# Worked Example: Refining a Nanobody Against a Legionella DUF4286 Family Protein

The target is a DUF4286 family protein from Legionella.

Target sequence: MINQDNIIYEVNVCTHADIADEYYSWLREHTQQMLSFSGFKEVSILKEIKSDVKNLHYFTVHYYVESLHALEQYLSQHAEYMRAQALEKFSGQFTVSRRVFAVVYENRQ

Starting nanobody, numbered sequentially along the chain: DVQLVESGGGLVQPGGSLRLSCAASESIIKHHIMAWYRQGPGEQRELVAVITSKDKPAYADSVKGRFTISRDNAKNMVYLLMSNLRPEDTAVYYCNRIRNEPWGQGTQVTVSS

The predicted pose of the binder on its target:
Amino acid sequence: MINQDNIIYEVNVCTHADIADEYYSWLREHTQQMLSFSGFKEVSILKEIKSDVKNLHYFTVHYYVESLHALEQYLSQHAEYMRAQALEKFSGQFTVSRRVFAVVYENRQ
Amino acid sequence: DVQLVESGGGLVQPGGSLRLSCAASESIIKHHIMAWYRQGPGEQRELVAVITSKDKPAYADSVKGRFTISRDNAKNMVYLLMSNLRPEDTAVYYCNRIRNEPWGQGTQVTVSS
Repeated sequence: MINQDNIIYEVNVCTHADIADEYYSWLREHTQQMLSFSGFKEVSILKEIKSDVKNLHYFTVHYYVESLHALEQYLSQHAEYMRAQALEKFSGQFTVSRRVFAVVYENRQ
Repeated sequence: DVQLVESGGGLVQPGGSLRLSCAASESIIKHHIMAWYRQGPGEQRELVAVITSKDKPAYADSVKGRFTISRDNAKNMVYLLMSNLRPEDTAVYYCNRIRNEPWGQGTQVTVSS
């Protein structure tokens, strides 16, 4: 039986350097809005330390979601509208991919 | 359903030039950062060049100053103009959205005397 609690919703983004600062500023506000949805607990914005090509910036956003059900409610009820915000502002200047994980083990020291 | 079709590869002498072409749908080219990647014999696939829908390019250091990426929106094409080719540029070249899968068949570029 797969545990459907403790979910990571991962959003991977690539931008060109010419918009990277603007995109990051927007992303800070966007991720705060995401935390208002039921079951969304925390967010981490990660930036790849090394890029494969100078002037490309790679961000990864991890949303910590309490359950798969909560994520599915977001996807069915809100995701289209939230994704449209990025497309309206940055279409063609970023590329995005998404994955969903269940946390199966975690140990912090 | 949507094809990314690479063409224009071939055999060329060191110092020569080639132009690679990538045909794709308007929706892909208009809405994504487009990229050329290459994979040499026994090597990992590496990013070569990208271009945004606003015509902002970026290049790997190994090709900067020798390769030019461009796009033609009217024809839904992305191009890679390769100049001053070297034997180490020998590879299969792939067009794709940046960090996307799966990959097409690519187009072979061979730089040899």

Both the structures of the complexes and the verdicts on binding were computed, the verdicts by scoring the modelled interfaces; nothing here was measured.

## 1. S53D and I98F

The first round made two substitutions in the starting nanobody, S53D in CDR2 and I98F in CDR3. The pair was far inferior by the score, and the starting design remained the template. In the template, Ser53 paired backbone to backbone with target Gly92, and its side chain also hydrogen-bonded to that glycine's backbone. Ile98 packed against target Cys14, Tyr58 and Thr95. The double variant could not be placed reliably, so its contacts cannot be compared. The new negative charge, the bulkier aromatic ring, or both may have been poorly tolerated.

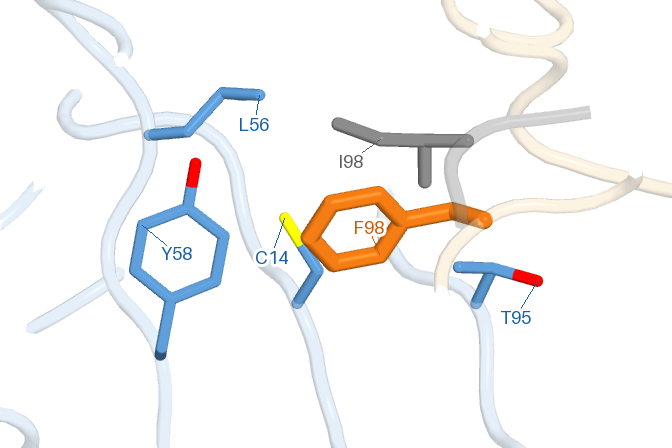
Close-up of I98F, with the old side chain in gray, the new one in orange and target residues Cys14, Leu56, Tyr58 and Thr95 in blue. Here and below, any dashes link polar atoms that lie close in one sampled model; a bond that most other predictions lack is treated as absent in the text.

## 2. K56N and I98L

This round joined K56N in CDR2 to I98L in CDR3. It was predicted to diminish binding, and the template did not change. Lys56 had packed on target His16; Asn56 kept that contact and added packing and a hydrogen bond to target Asp18. Leu98 held on to Cys14 and Thr95 but lost Tyr58. Elsewhere, binder His31 lost its hydrogen bond to target Ser91, and Ile33 lost its packing on Thr15 and its backbone hydrogen bond to Thr95. The gain at Asp18 probably did not make up for these losses.

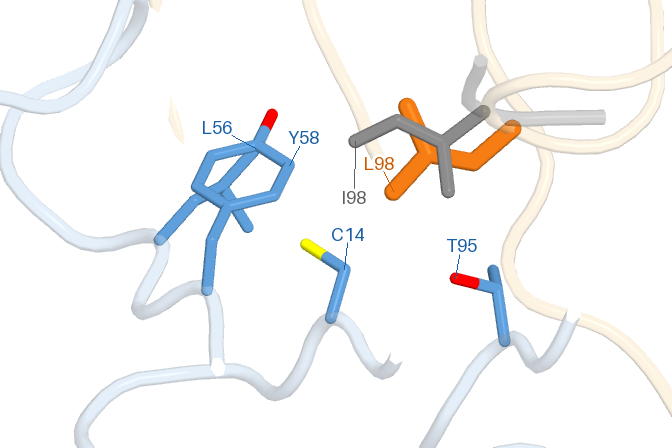
Close-up of I98L beside target residues Cys14, Leu56, Tyr58 and Thr95.

## 3. S53T and R99T

Here S53T in CDR2 was tried with R99T in CDR3. The predicted effect was strongly negative, so the starting design stayed in place. Arg99 had formed a salt bridge with target Glu48 and packed on Tyr58. The model gave no trustworthy position for either new side chain. Threonine carries no charge, so it could not have replaced the salt bridge, which is a likely part of the loss. The share due to Thr53 cannot be separated.

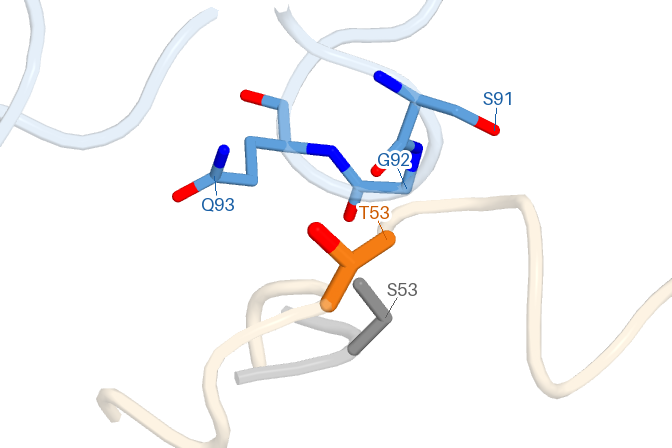
Close-up of S53T, laid onto the earlier design's pose, near target residues Ser91, Gly92 and Gln93.

## 4. S53Y and K56Y

Two tyrosines entered CDR2 together, through S53Y and K56Y. The double variant came out far behind in the prediction and was not carried forward. Ser53 had sat against target Gly92, and Lys56 against His16. Once more the predicted placement was too uncertain to read contacts from. Tyrosine is much larger than serine, so crowding at Gly92 is one plausible cause, but the simultaneous change at position 56 leaves this open.

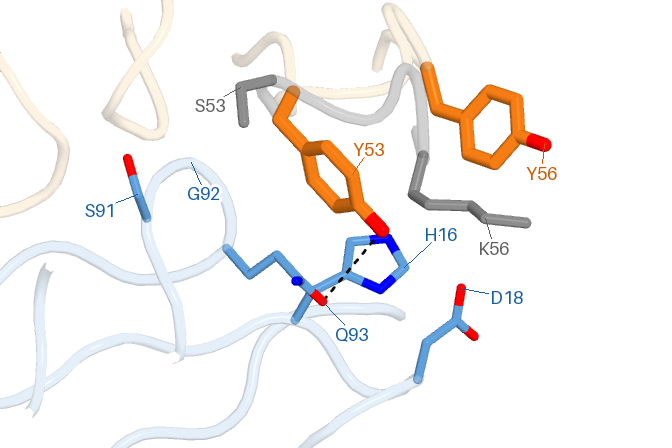
Close-up of S53Y and K56Y near target residues His16, Asp18, Ser91, Gly92 and Gln93.

## 5. S53A and P57T

This round paired S53A with P57T, both in CDR2. The combination was superior by the score and became the new template. Ala53 gave up the side-chain hydrogen bond to the backbone of target Gly92, but kept the backbone-to-backbone pairing and the packing on that residue. Thr57 kept the backbone hydrogen bond to His16 that Pro57 had made. No new contact at either position accounts for the gain. The most that can be inferred is that the serine's extra hydrogen bond was dispensable.

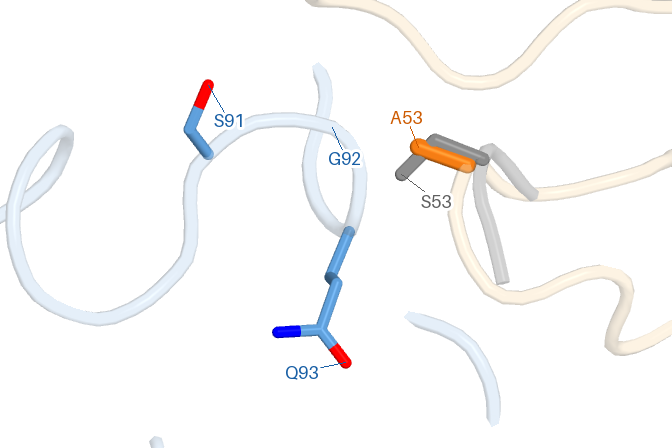
Close-up of S53A beside target residues Ser91, Gly92 and Gln93.

## 6. V50I and T52S

Next came V50I and T52S, again in CDR2. Affinity was expected to be greatly reduced, and the template from round 5 was retained. Ile50 still packed on target Leu56, as Val50 had. Ser52, however, lost Thr52's packing on His16 and made only a glancing contact with Gly92. Binder Ala58 also came away from Leu56, while Lys56 gained a salt bridge with Asp18. Serine is smaller than threonine, which may explain the lost contact with His16.

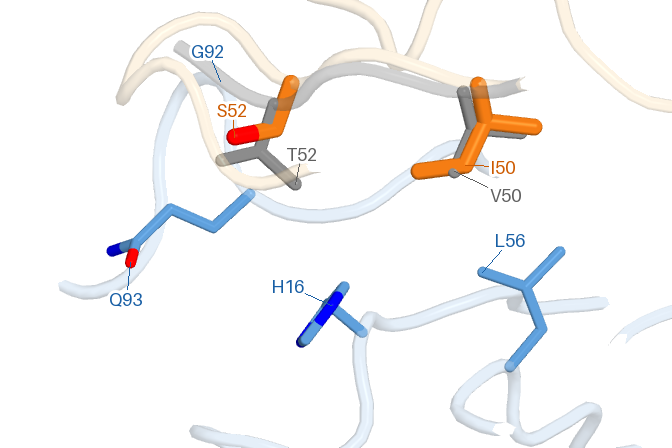
Close-up of V50I and T52S near target residues His16, Leu56, Gly92 and Gln93.

## 7. T57P and I98V

This round returned position 57 to proline with T57P and added I98V in CDR3. The result was inferior by the score, so the template was kept. Both direct sets of contacts survived: Pro57 kept the backbone hydrogen bond to target His16, and Val98 still packed on Cys14 and Tyr58. The losses lay nearby, where Lys56 no longer packed on Asp18, nor Ala58 on Leu56. Valine is slightly smaller than isoleucine, which might have loosened the fit, but the contacts do not show which substitution mattered.

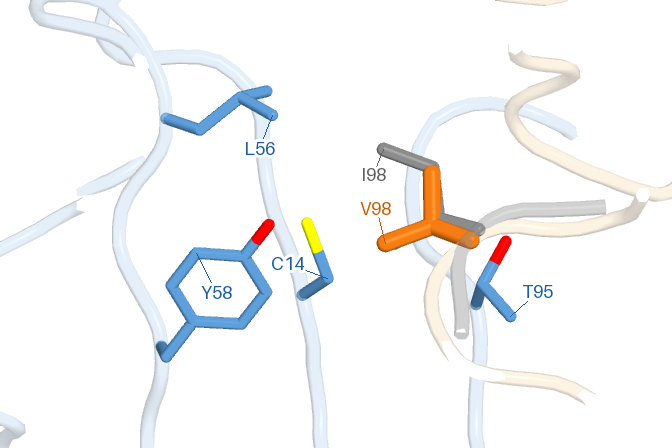
Close-up of I98V beside target residues Cys14, Leu56, Tyr58 and Thr95.

## 8. V50I and A58M

V50I was now combined with A58M, also in CDR2. The predicted effect was strongly negative, and the template stood. Val50 and Ala58 had both packed on target Leu56. With the pair in place, the model offered no dependable arrangement of the interface. Both substitutions add bulk facing the same leucine, so overcrowding there is a reasonable inference.

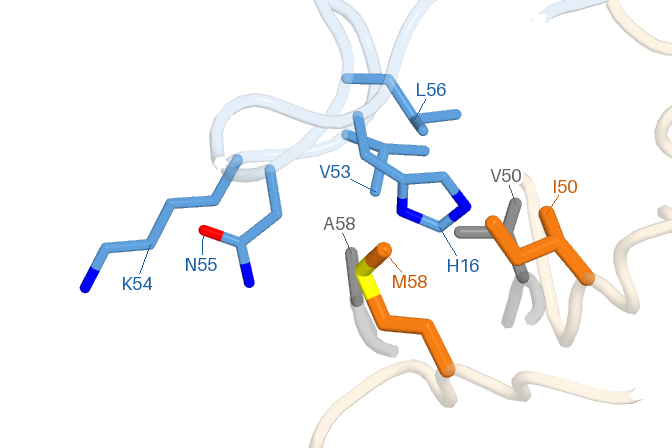
Close-up of V50I and A58M near target residues His16, Val53, Lys54, Asn55 and Leu56.

## 9. Y59F and I98N

Y59F, at the end of CDR2, was tested with I98N in CDR3. The pair was predicted to diminish binding severely and was set aside. Tyr59 had made only slight contact with target Val53, whereas Ile98 had packed on Cys14 and Tyr58. The variant's pose was too unsure to interpret. Asparagine is polar and a poor replacement for a greasy side chain in a packed contact, so I98N is the likelier culprit, though Y59F was not tested alone.

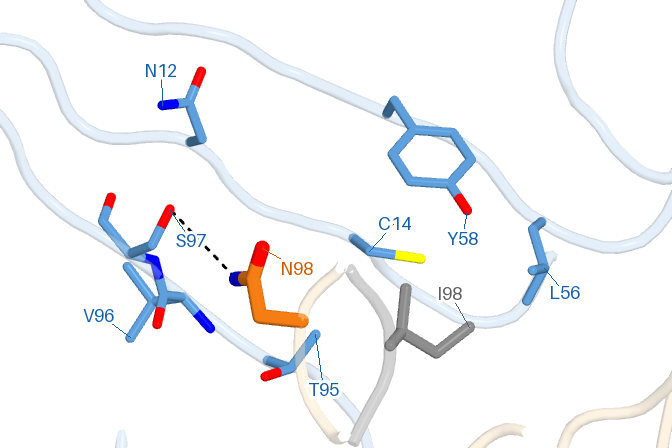
Close-up of I98N near target residues Asn12, Cys14, Leu56, Tyr58, Thr95, Val96 and Ser97.

## 10. A53T and Y59I

This round brought A53T and Y59I into CDR2. It came out behind in the prediction, leaving the template as it was. Thr53 kept the backbone pairing and packing with target Gly92, and its side chain added a hydrogen bond to that glycine's backbone. Ile59 touched Val53 as lightly as Tyr59 had. On contacts alone the variant looks no poorer than the template, so they do not explain the result.

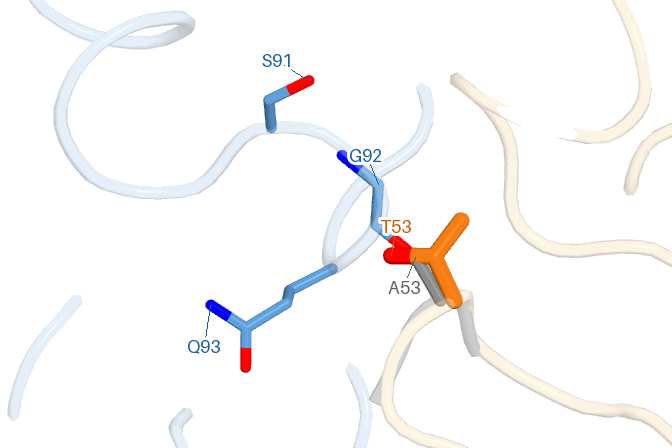
Close-up of A53T beside target residues Ser91, Gly92 and Gln93.

## 11. A53S and R99K

A53S restored the original serine in CDR2, while R99K altered CDR3. The double variant was far inferior by the score, and the template was unchanged. Ser53 regained its side-chain hydrogen bond to the backbone of target Gly92. Lys99 still packed on Tyr58 but lost the salt bridge with Glu48, and neighboring Ile98 lost its contact with Tyr58. Lysine is positively charged like arginine, so charge alone evidently did not preserve the salt bridge in this model.

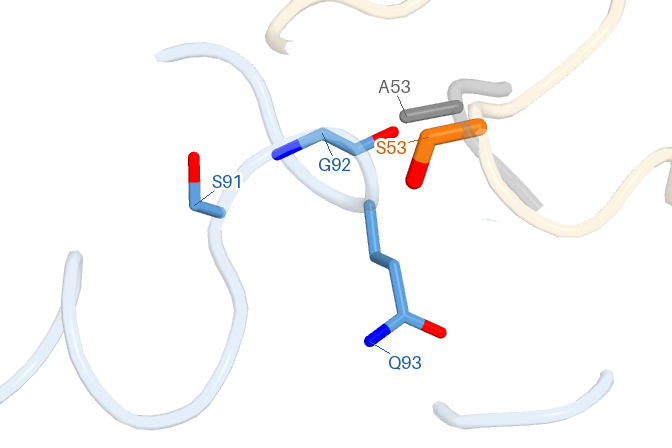
Close-up of A53S beside target residues Ser91, Gly92 and Gln93.

## 12. I33M and N100Q

I33M in CDR1 was joined by N100Q in CDR3. The pair was predicted to boost binding and became the new template. Ile33 had packed on target Gln93 and Phe94; Met33 kept both and added Cys14 and Thr15. Asn100 had made no steady contact, whereas Gln100 packed on Thr95 and its side chain hydrogen-bonded to the backbone of Val96. Both new side chains are longer and more flexible, which may have let them reach further. The credit cannot be divided between them.

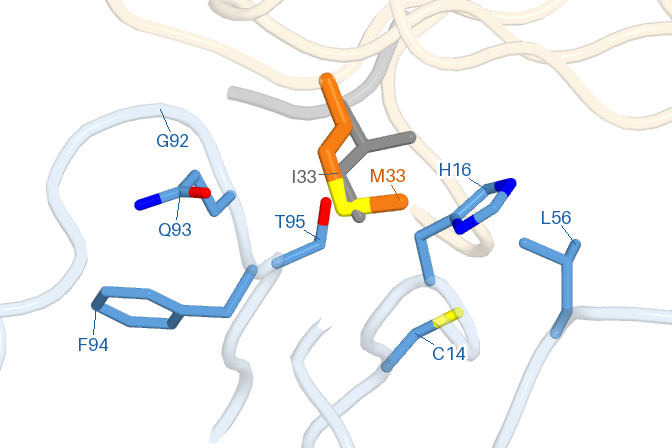
Close-up of I33M near target residues Cys14, His16, Leu56, Gly92, Gln93, Phe94 and Thr95.

## 13. A53H and A58E

Two CDR2 alanines were replaced, by A53H and A58E. Affinity was expected to fall, and the round 12 template was kept. His53 lost the backbone pairing with target Gly92, though its side chain bonded to that residue's backbone and it also packed on Gln93. Glu58 traded Leu56 for packing and hydrogen bonds at His16 and Asn55. Lys56 gained a salt bridge with Asp18, but Lys54 lost Gln93 and Thr57 lost its backbone hydrogen bond to His16. The new polar contacts apparently did not repay what was lost.

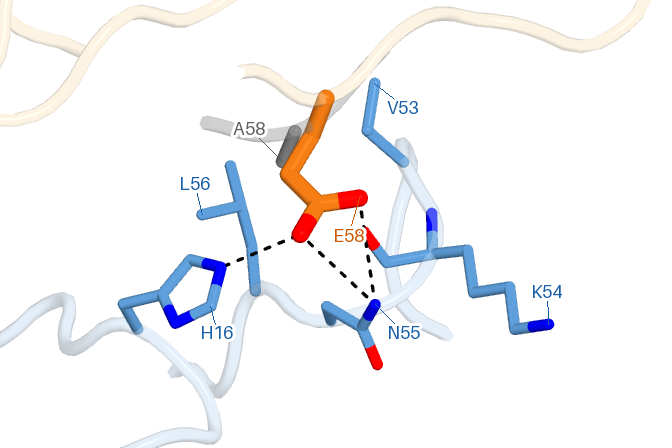
Close-up of A58E near target residues His16, Val53, Lys54, Asn55 and Leu56.

## 14. K54H and R99H

K54H in CDR2 was combined with R99H in CDR3. The predicted effect was negative, so the template stayed. His54 kept Lys54's packing on target Gln93 and added a hydrogen bond to it. His99 gave up the salt bridge with Glu48 and the packing on Tyr58. In return it packed on Asn12, Val13, Cys14 and Ser97 and hydrogen-bonded to Thr95. Met33 gained Thr95, while Ile98 lost Tyr58. The lost salt bridge may have weighed against the pair, but the many new contacts leave the result only partly explained.

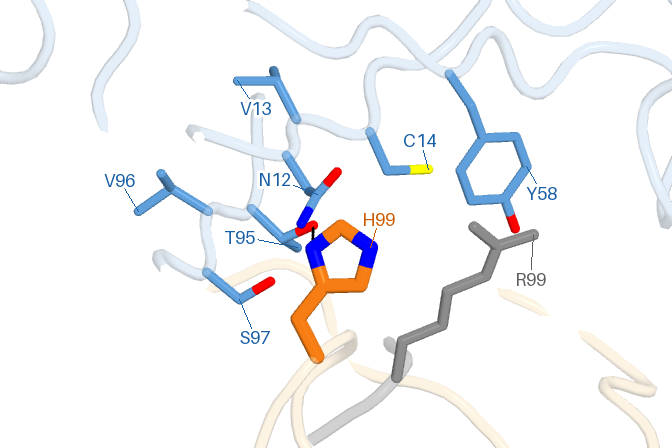
Close-up of R99H near target residues Asn12, Val13, Cys14, Tyr58, Thr95, Val96 and Ser97.

## 15. H32Y and V50E

H32Y in CDR1 accompanied V50E in CDR2. The pair came out far behind in the prediction and was not adopted. His32 had made only slight contact with target Gly92, while Val50 had packed on Leu56. The model settled on no reliable pose for the variant. Glutamate would put a negative charge where a greasy side chain had met a leucine, a probable reason for the drop, although H32Y may have contributed.

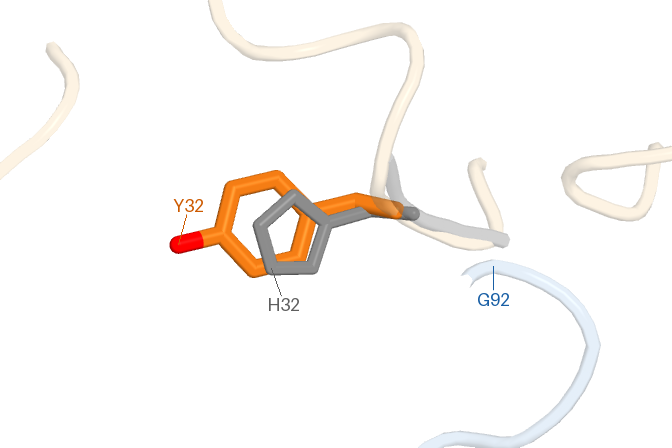
Close-up of H32Y, laid onto the earlier design's pose, beside target residue Gly92.

## 16. Y59I and R99W

Y59I in CDR2 was tried again, this time with R99W in CDR3. The combination was superior by the score and replaced the template. Ile59 made the same slight contacts with target Val53 and Lys54 as Tyr59 had. Trp99 lost the salt bridge with Glu48 but kept Tyr58 and added packing on Asn12, Val13, Cys14, Thr95, Val96 and Ser97. There were costs: Leu47 lost Asp52, Ile98 lost Tyr58, and binder Lys64 now lay near the like-charged target Lys54. Tryptophan's large aromatic surface probably outweighed them.

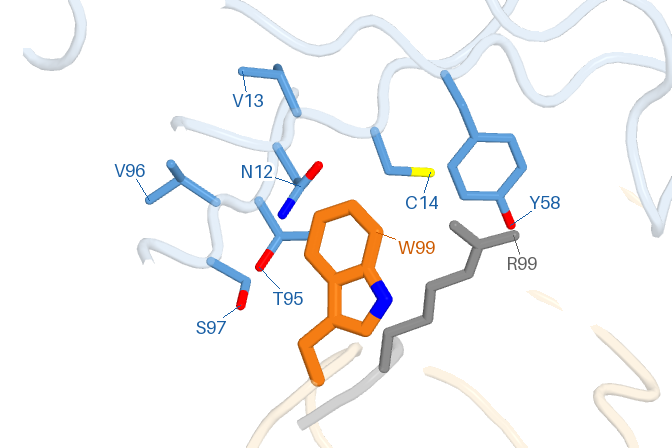
Close-up of R99W near target residues Asn12, Val13, Cys14, Tyr58, Thr95, Val96 and Ser97.

## The best design

The variant from round 16 was the best overall, and its predicted binding was far superior to that of the starting nanobody. It carried I33M, S53A, P57T, Y59I, R99W and N100Q.

Best design sequence: DVQLVESGGGLVQPGGSLRLSCAASESIIKHHMMAWYRQGPGEQRELVAVITAKDKTAIADSVKGRFTISRDNAKNMVYLLMSNLRPEDTAVYYCNRIWQEPWGQGTQVTVSS

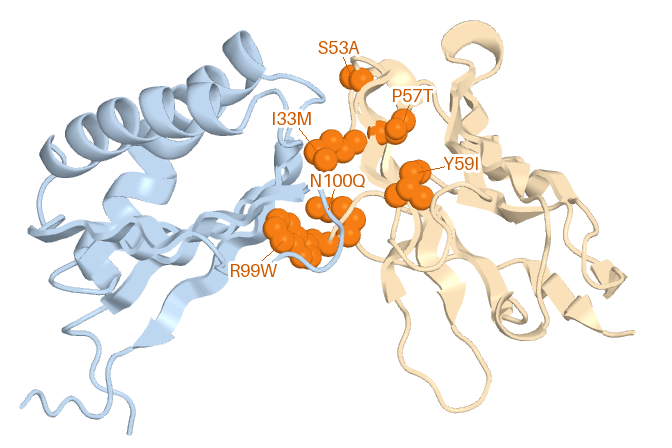
The whole complex, with the target in pale blue, the binder in pale orange and the side chains that differ from the start as orange spheres.

## What this target wants from a binder

The predictions favor a broad, mostly uncharged CDR3 contact. At position 99, tryptophan covered the target from Asn12 to Cys14 and from Thr95 to Ser97, as well as Tyr58. Threonine, lysine and histidine there all fell behind, each alongside another change. Position 98 is best left as isoleucine: phenylalanine, leucine, valine and asparagine all appeared in losing pairs.

In CDR2, position 53 favors a small side chain that keeps the backbone pairing with Gly92. Alanine did best, and extra hydrogen bonds from serine, threonine or histidine did not bring a better score. Val50 and Ala58 suit the contact with Leu56; bulkier or acidic replacements at either site came only in losing pairs. Thr52 is worth keeping for His16. Position 57 kept its backbone hydrogen bond to His16 with either proline or threonine.

Methionine at 33 and glutamine at 100 arrived together, so their separate value is unknown, and Gln100 no longer showed a clear contact in the best design. Isoleucine at 59 lost in one pairing and won in another, so its own effect remains open.

Above all, the predictions warn against judging a substitution by its new hydrogen bonds or salt bridges alone. Several losing variants gained them while giving up packing or backbone contacts nearby.